# A minibinder against a conjugal transfer protein

The target was a conjugal transfer protein from Gammaproteobacteria.

Target sequence: MSFFPQLRPLAVLSSLCLLAWGQTAVAGVEVFTIAGEPVVNVPASAAVVELDAPARLDARLSQDLPADPSRAKQMLQSRMNDPEWQRTLQDYGQLYQGVARAWMLGIERVPAVVVDSQYVVYGEPDISRALEEIEQARGEQP

Starting binder: SRALARAALFTAKFRLSRLRRRLSSSSLSEEEKEELEEEIEELEEAIEYVEEKLRSGEPIDPDKLEFKGPEGPAYAVPFILLAFFANQ

Here is the predicted structure of the unmutated complex.
Amino acid sequence: MSFFPQLRPLAVLSSLCLLAWGQTAVAGVEVFTIAGEPVVNVPASAAVVELDAPARLDARLSQDLPADPSRAKQMLQSRMNDPEWQRTLQDYGQLYQGVARAWMLGIERVPAVVVDSQYVVYGEPDISRALEEIEQARGEQP
Amino acid sequence: SRALARAALFTAKFRLSRLRRRLSSSSLSEEEKEELEEEIEELEEAIEYVEEKLRSGEPIDPDKLEFKGPEGPAYAVPFILLAFFANQ
């Protein structure tokens, strides 16, 4: 009985029933994952967000820092006064936009497939299959 | 900015959730479990501190984000950045 909660829709707002007609194609599909846990059959129109991308940028910043945490802190804080820091902030801002979206949606695990900001399937790395599960759940609701 | 700080905090909580799931794996050696438990404890403490400061509106003191886990700057950078984002 390995049920994995790969099939539950999120709490559904009643107002979405008004939008059920048309169902189709250009639904807003968002996929949340991390590098190294691949997903397959991702629609070309889907937005894919890797939630570990900021951590990978952290790792790049760490390459030039001393191993001692106190010295690393002092050096990084000093770099935050450099003119080049603004570009680094822009990079973090871009990466954190996807993370902020995951936070607003209440994403708890990856992989996650979200449709129309309302339906989610967790734990199904085959995105086509996750979308079929969401479509079935939408069709079964009166 | 506070928006960046809240997003970075979410990333930290997400990492915490993954570390907890890894800890419950039966494939870890005893040494790996001990290292993981220490990392989890430090991350929990940092998250709690930052959440309190964000709620109160008080600035975060980066020196209060002590880091005792595995050595290396990769573990310090997220907390330094979190303080920077929150204090803007």

Nothing here was measured experimentally; every structure and effect on binding is a computational prediction.

## Around the binder's Phe14

The mutant with valine in place of Phe14 and leucine in place of Ala74 was predicted to bind far worse than the starting design, the first incumbent. Phe14, in the binder's first helix, had rested against the target's Leu51, Arg109 and Val110, while Ala74, in its third helix, only grazed the target's Ser62. The mutant had no reliable bound structure. Lost reach at 14 or added bulk at 74 could have been responsible.

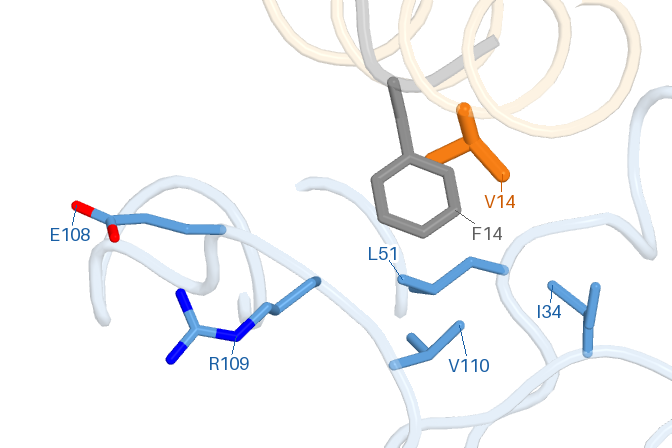
Valine in place of Phe14 near the target's Leu51, Arg109 and Val110, with the old side chain gray, the new one orange and target residues blue. Only one of the repeated predictions is pictured each time, with dashes for its possible hydrogen bonds; the text counts only contacts that most of the models share.

In silico, tyrosine in place of Phe14 with methionine in place of Phe84 lowered affinity sharply relative to the incumbent. Phe84, in the third helix, had lain against the target's Met80, Trp85 and Leu89. Tyrosine adds a hydroxyl that needs water or a partner, and methionine trades a rigid ring for a flexible chain. Without a dependable model of the complex, neither could be singled out.

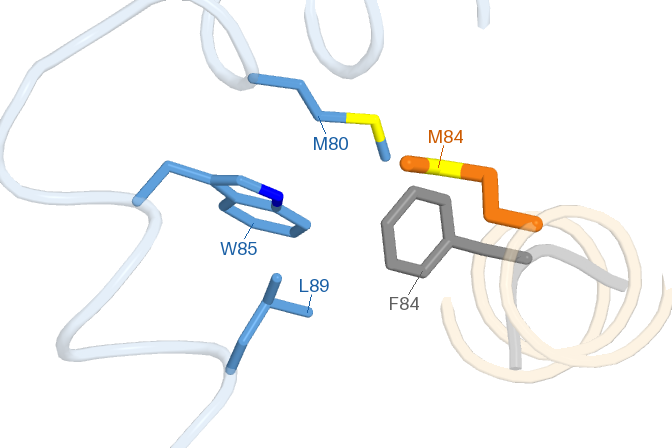
Methionine in place of Phe84, with the target's Met80, Trp85 and Leu89.

With aspartate in place of Phe14 and phenylalanine in place of Gly72, there was reason to expect much weaker binding. Gly72, in the third helix, had just brushed the target's Ala67, and the mutant found no definite position. A charge facing the target's Leu51 and Val110 may have been costly, as may a ring where there had been no side chain.

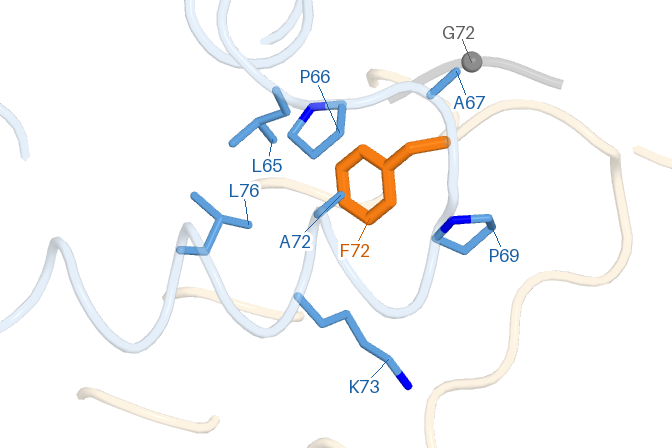
Phenylalanine in place of Gly72, with the target's Pro66, Ala67 and Pro69.

## The target's Trp85 and Tyr96 surface

Versus the incumbent, the mutant with leucine in place of Ala8 and glycine in place of Leu81 was predicted to bind far worse. Ala8, in the first helix, had sat against the target's Tyr96, and Leu81, in the third, against the target's Trp85 and Tyr92. No credible complex emerged. Glycine removes hydrophobic surface and tends to destabilize helices, while leucine may have been too large for alanine's space.

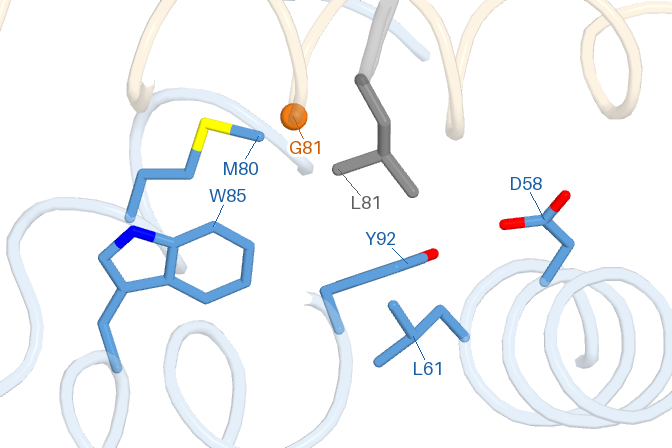
Glycine in place of Leu81, with the target's Met80, Trp85 and Tyr92.

Given phenylalanine in place of Thr11 and isoleucine in place of Phe84, the binder plausibly bound far worse, by prediction. Thr11, in the first helix, had lightly touched the target's Leu51, Tyr96 and Val99. Light contact does not guarantee room for a ring, and branched isoleucine may have fitted poorly beside the target's Trp85. The mutant's placement was too uncertain to decide.

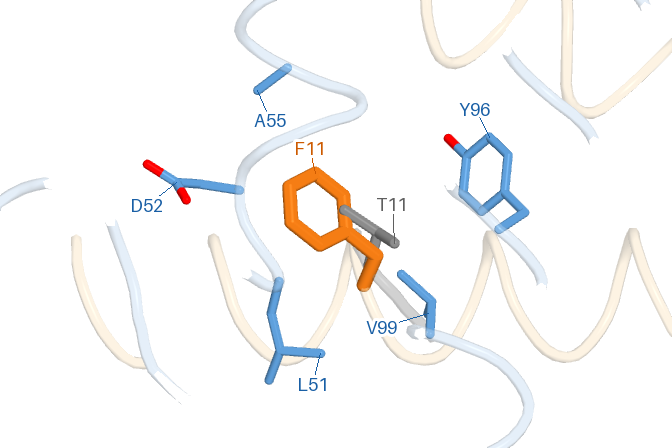
Phenylalanine in place of Thr11, with the target's Leu51, Tyr96 and Val99.

The mutant with histidine in place of Asp63 and valine in place of Phe84 was predicted to bind much more weakly. Asp63, in a binder loop, had formed a salt bridge with the target's Lys73. Histidine lacks the negative charge, and valine has less reach toward the target's Met80 and Leu89, but no trustworthy structure showed which mattered.

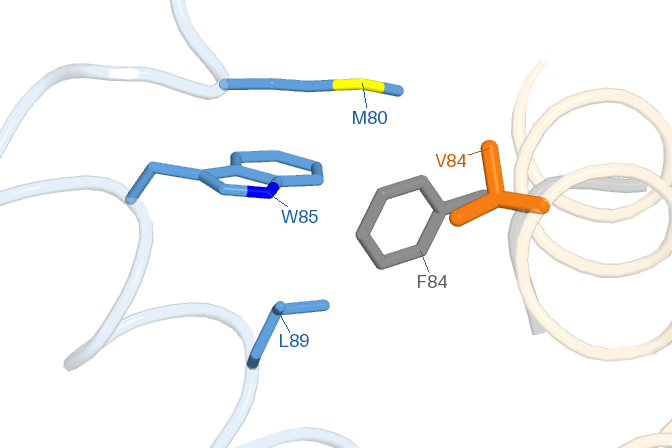
Valine in place of Phe84, with the target's Met80, Trp85 and Leu89.

In silico, arginine in place of Val77 with leucine in place of Phe84 reduced affinity relative to the incumbent. Val77, in the third helix, had nestled against the target's Asp58, Ser62 and Leu76. Arginine might in principle pair with that aspartate, but no convincing complex formed. Its long, charged side chain may not have suited valine's compact site, though the leucine could also have contributed.

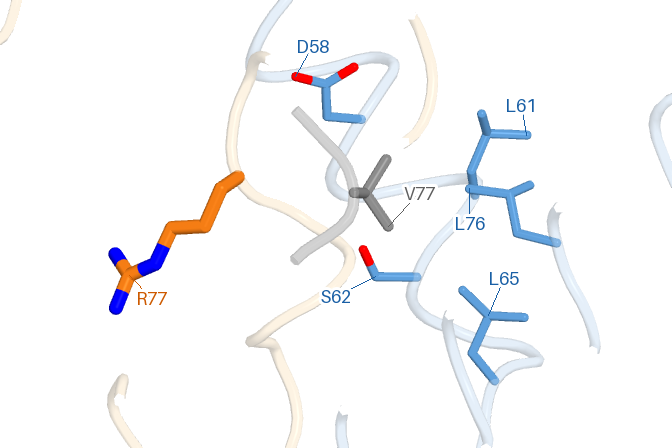
Arginine in place of Val77, overlaid on the earlier design's pose, with the target's Asp58, Ser62 and Leu76.

## Along the binder's first and third helices

With leucine in place of Pro73 and serine in place of Val77, there was reason to expect far weaker binding. Pro73, early in the binder's third helix, had fitted against the target's Ser62, Leu65, Pro66 and Ala67. The mutant's bound arrangement was unresolved. Leucine altered the shape of that contact, and serine probably offered too little nonpolar surface to the target's Leu76.

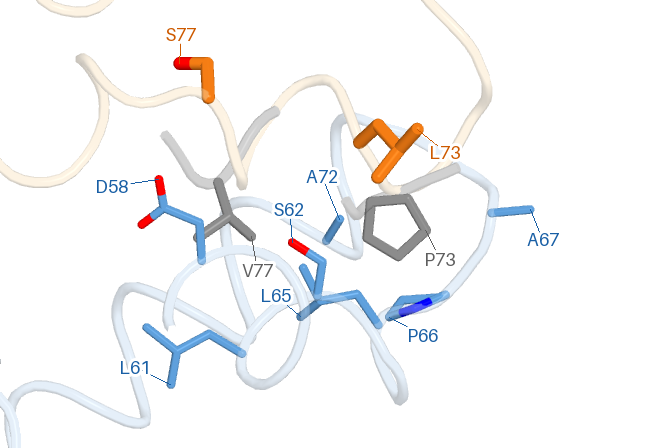
Leucine in place of Pro73 and serine in place of Val77, with the target's Asp58, Ser62, Leu65 and Ala67.

Versus the incumbent, lysine in place of Arg21 with proline in place of Asp63 gave much poorer predicted binding. Arg21, in the first helix, had leaned on the target's Arg109. Lysine keeps the charge but lacks arginine's flat end group. Proline cannot form a salt bridge and might have bent the loop beside the target's Lys73, although no reliable complex was available to check.

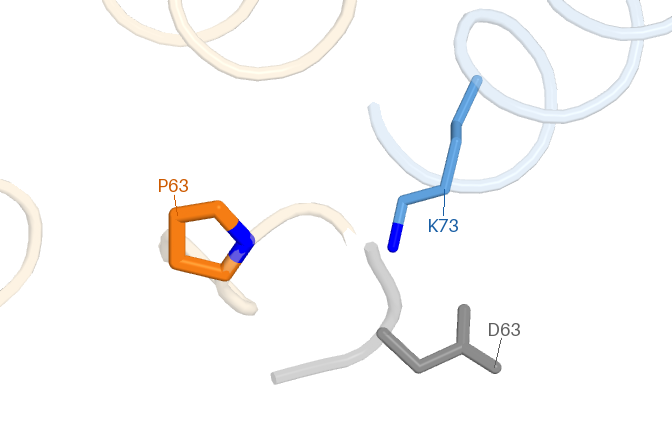
Proline in place of Asp63, overlaid on the earlier design's pose, with the target's Lys73.

With glutamate in place of both Ala7 and Val77, the binder was expected to bind far worse. Ala7, in the first helix, had pressed against the target's Tyr96, and the mutant had no well-defined placement. Both changes put charge into close packing, and glutamate at 77 may also have been repelled by the target's Asp58.

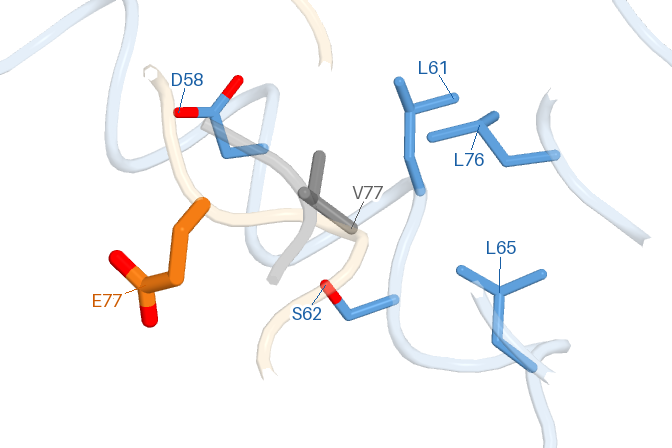
Glutamate in place of Val77, overlaid on the earlier design's pose, with the target's Asp58, Leu61 and Leu76.

The mutant with leucine in place of Arg6 and methionine in place of Phe85 was predicted to bind far worse. Arg6, in the first helix, had lain on the target's Trp103, and Phe85, in the third, on the target's Tyr92 and Tyr96. Arginine and phenylalanine both present flat groups that suit aromatic partners. Losing these may explain the result, but the complex could not be modelled with confidence.

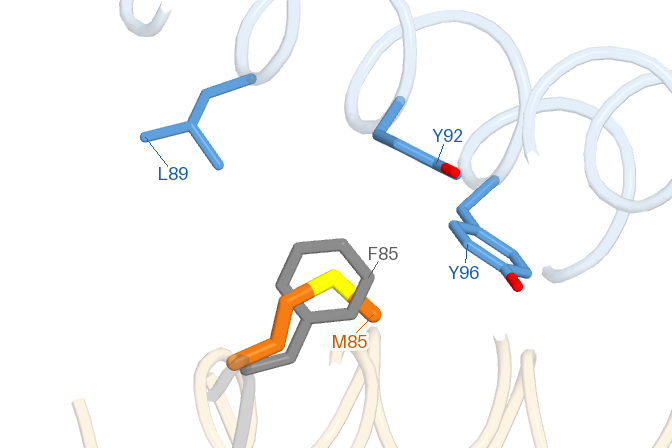
Methionine in place of Phe85, with the target's Leu89, Tyr92 and Tyr96.

In silico, leucine in place of Ser17 with tyrosine in place of Phe85 lowered affinity relative to the incumbent. Ser17, in the first helix, had skimmed the target's Glu108, an unpromising partner for leucine. Tyrosine kept the ring at 85 but added a hydroxyl that may have lacked room. The bound structure was again uncertain.

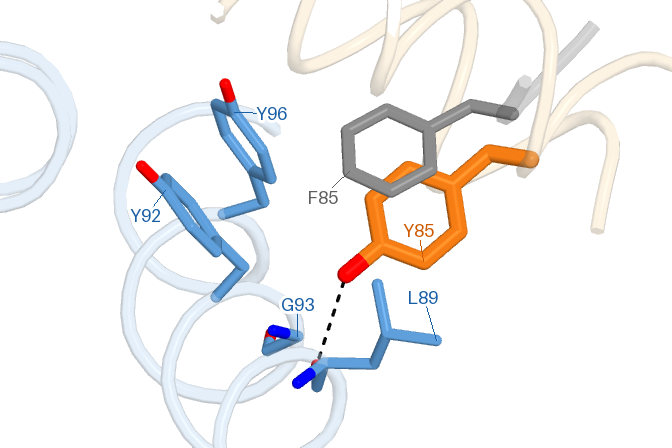
Tyrosine in place of Phe85, with the target's Tyr92, Gly93 and Tyr96.

With tryptophan in place of Leu4 and phenylalanine in place of Pro73, there was reason to expect much weaker binding. Leu4, in the first helix, had contacted the target's Tyr96. Either large ring could have crowded the interface, at that tyrosine or at the target's Pro66 and Ala67, but no settled complex confirmed this.

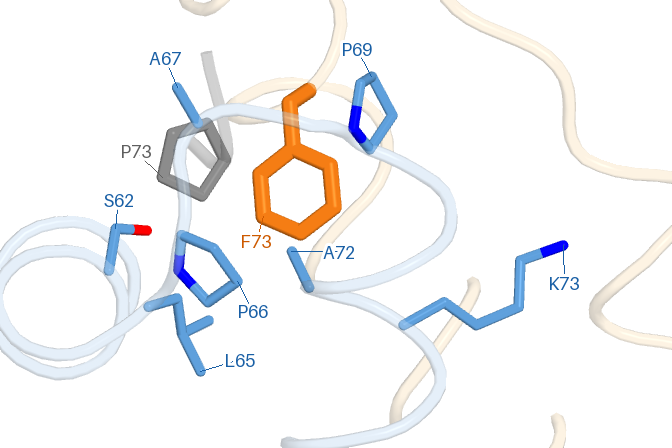
Phenylalanine in place of Pro73, overlaid on the earlier design's pose, with the target's Leu65, Pro66 and Ala67.

## The loop beside the target's Lys73

Versus the incumbent, the mutant with serine in place of Thr11 and alanine in place of Asp63 was predicted to bind worse. Serine kept threonine's light contacts, whereas alanine gave up the salt bridge and only grazed the target's Lys73. The binder's Pro78 and Phe85 gained contacts with the target's Asp58 and Leu89, respectively, while its Leu4 and Pro73 left the target's Tyr96 and Ser62. Losing the charge pair with nothing replacing it at Lys73 was a possible cause. The starting design remained the incumbent, with none of the changes so far retained.

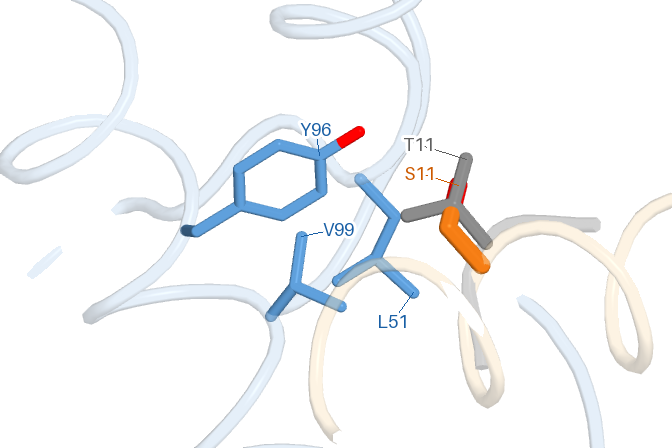
Serine in place of Thr11, with the target's Leu51, Tyr96 and Val99.

Given phenylalanine in place of Leu65 and isoleucine in place of Ala76, the binder was predicted to bind far better. Neither original residue had touched the target consistently. Now Phe65, in the binder's loop, made a backbone hydrogen bond to the target's Lys73, and Ile76, in the third helix, reached the target's Pro69. Because that bond used the backbone, the ring may have helped indirectly by positioning the loop.

The binder's Phe14, Val77 and Pro78 also gained contacts with the target's Ile34, Leu61 and Asp58, respectively. Its Pro73 left the target's Ser62, its Phe85 left Tyr92, and the Asp63 salt bridge disappeared, so that bridge was dispensable here. Both changes entered the incumbent, their separate contributions unknown.

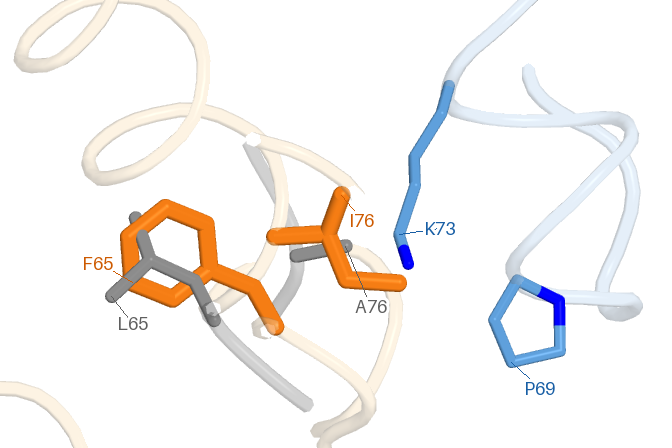
Isoleucine in place of Ala76 and phenylalanine in place of Leu65, with the target's Pro69 and Lys73.

## Near the target's Trp103, Met80 and Asp58

The mutant with leucine in place of Ala3 and glutamine in place of Phe84 was predicted to bind better than the incumbent. Ala3, in the first helix, had made no lasting contact, but leucine reached the target's Ala100 and Trp103. Glutamine kept phenylalanine's contact with the target's Met80 and hydrogen-bonded to its Trp85. The binder's Ala7 gained the target's Val99, while its Leu4 left Tyr96.

Position 84 therefore did not require a ring. Glutamine offered a hydrogen bond unavailable to the earlier nonpolar replacements, although those had different partner changes and backgrounds, and Leu3 might have supplied the gain. Both changes were carried forward.

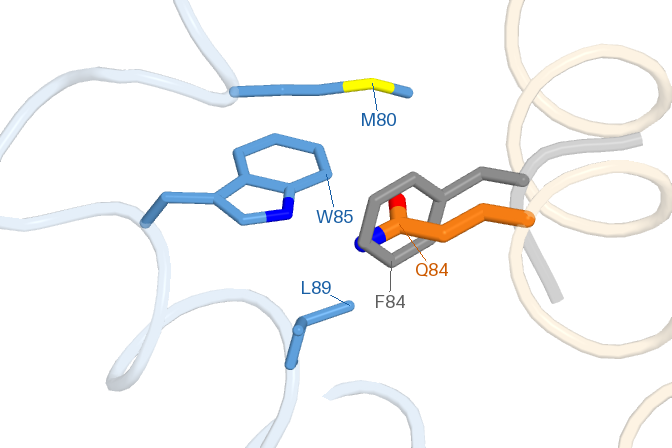
Glutamine in place of Phe84, with the target's Met80, Trp85 and Leu89.

In silico, histidine in place of Phe14 with methionine in place of Ile80 left affinity on par with the incumbent. Histidine lost phenylalanine's packing with the target's Ile34, Leu51 and Val110. Methionine, in the third helix, kept the target's Lys73 and Leu76 and exchanged its Met80 for Gln77. The salt bridge from the binder's Arg18 to the target's Glu37 vanished, but the binder's Pro62 and Ile76 engaged the target's Lys73, and its Leu4 regained Tyr96. These gains may have offset the losses, and Phe14 was evidently not essential in this background. Neither change was kept.

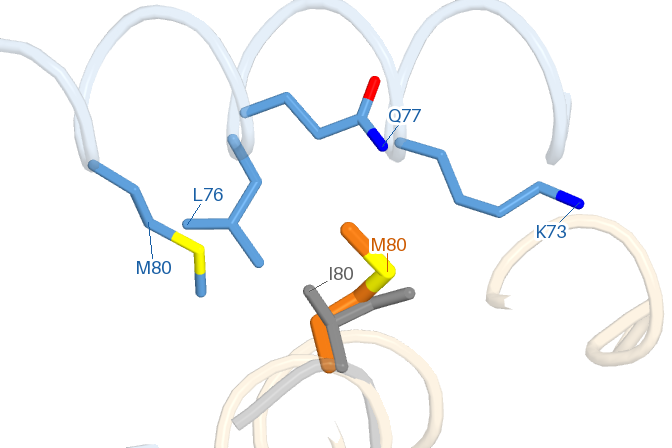
Methionine in place of Ile80, with the target's Lys73, Leu76, Gln77 and Met80.

With methionine in place of Pro73 and serine in place of Pro78, there was reason to expect stronger binding. The binder's Pro73 had touched the target's Ser62, Leu65 and Ala67; methionine kept Ala67 and extended to Pro69 and Ala72. Its unbranched chain may have adapted where leucine and phenylalanine could not, though those were tried with other changes.

Serine replaced proline's packing on the target's Asp58 with a hydrogen bond, a natural match for a carboxylate. Removing a proline from within the third helix may also have relieved strain. The binder's Ala74 gained the target's Ala59, its Phe14 exchanged Ile34 for Arg109, and its Ile76 left Pro69. This mutant became the incumbent.

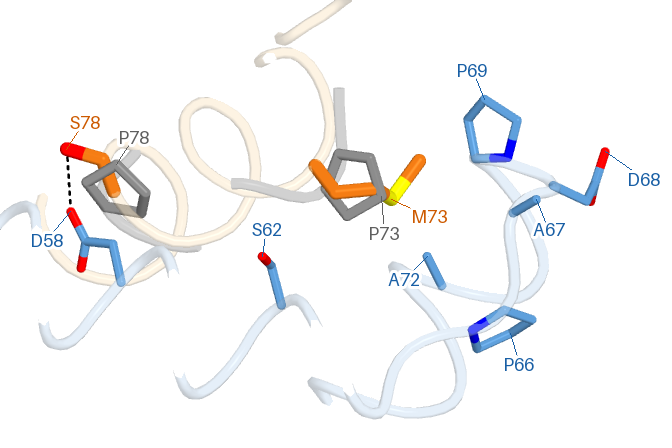
Methionine in place of Pro73 and serine in place of Pro78, with the target's Asp58, Ala67, Pro69 and Ala72.

Versus the incumbent, tyrosine in place of Phe10 with phenylalanine in place of Ala74 gave far worse predicted binding. Tyrosine, in the first helix, kept the packing on the target's Val99, Ala102 and Trp103 and added a hydrogen bond to the backbone of its Ile107. Phenylalanine at 74 met the target's Ala55 and Asp58 instead of Ala59. The binder's Met73 shifted from the target's Pro69 toward Ser62 and Leu65, and its Gln84 gained packing on Trp85. These contacts did not readily explain the decline, though bulk at 74 may have displaced the helix. Both changes were discarded.

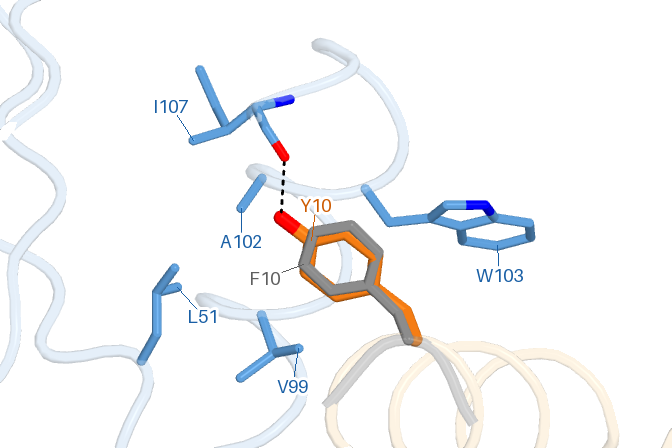
Tyrosine in place of Phe10, with the target's Val99, Ala102, Trp103 and Ile107.

## What the target asked of a binder

The best design carried Leu3, Phe65, Met73, Ile76, Ser78 and Gln84. It had a confidently modelled interface and was predicted to bind far better than the start.

Final binder: SRLLARAALFTAKFRLSRLRRRLSSSSLSEEEKEELEEEIEELEEAIEYVEEKLRSGEPIDPDKFEFKGPEGMAYIVSFILLAQFANQ

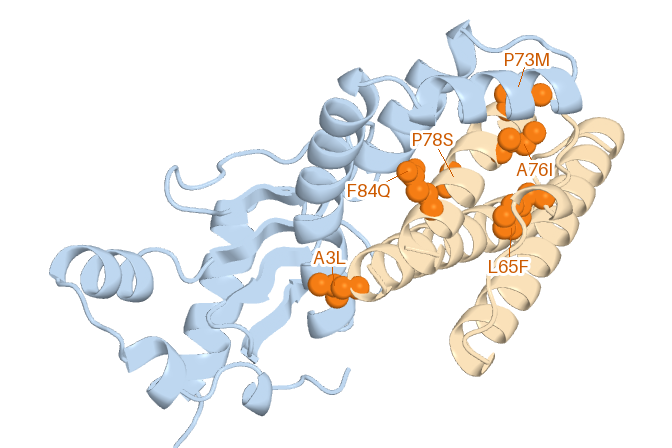
The whole final complex, with the target pale blue, the binder pale orange and side chains that differ from the start as orange spheres.

In the binder's first helix, the predictions favored Leu3, Arg6 and Phe10 against the target's Trp103, with small alanines at 7 and 8 against its Tyr96. Phe14 covered the target's Leu51, Arg109 and Val110, although histidine was tolerated in one pairing, and Arg18 supplied a positive charge for the target's Glu37. The binder's loop held the target's Lys73 through backbone hydrogen bonds at 63 and 65.

In the third helix, they favored flexible Met73, small Ala74 and compact, nonpolar Val77, with hydrophobic Ile76 and Ile80 by the target's Lys73. Leu81 and Phe85 covered the target's aromatic surface, while polar Ser78 and Gln84 hydrogen-bonded to its Asp58 and Trp85.

The predictions argued against added bulk at binder positions 8, 11, 72 and 74, charge at 7, charged or polar residues at 77, glycine at 81, and methionine or tyrosine at 85. Since every change came with a partner, these preferences were inferences from pairs.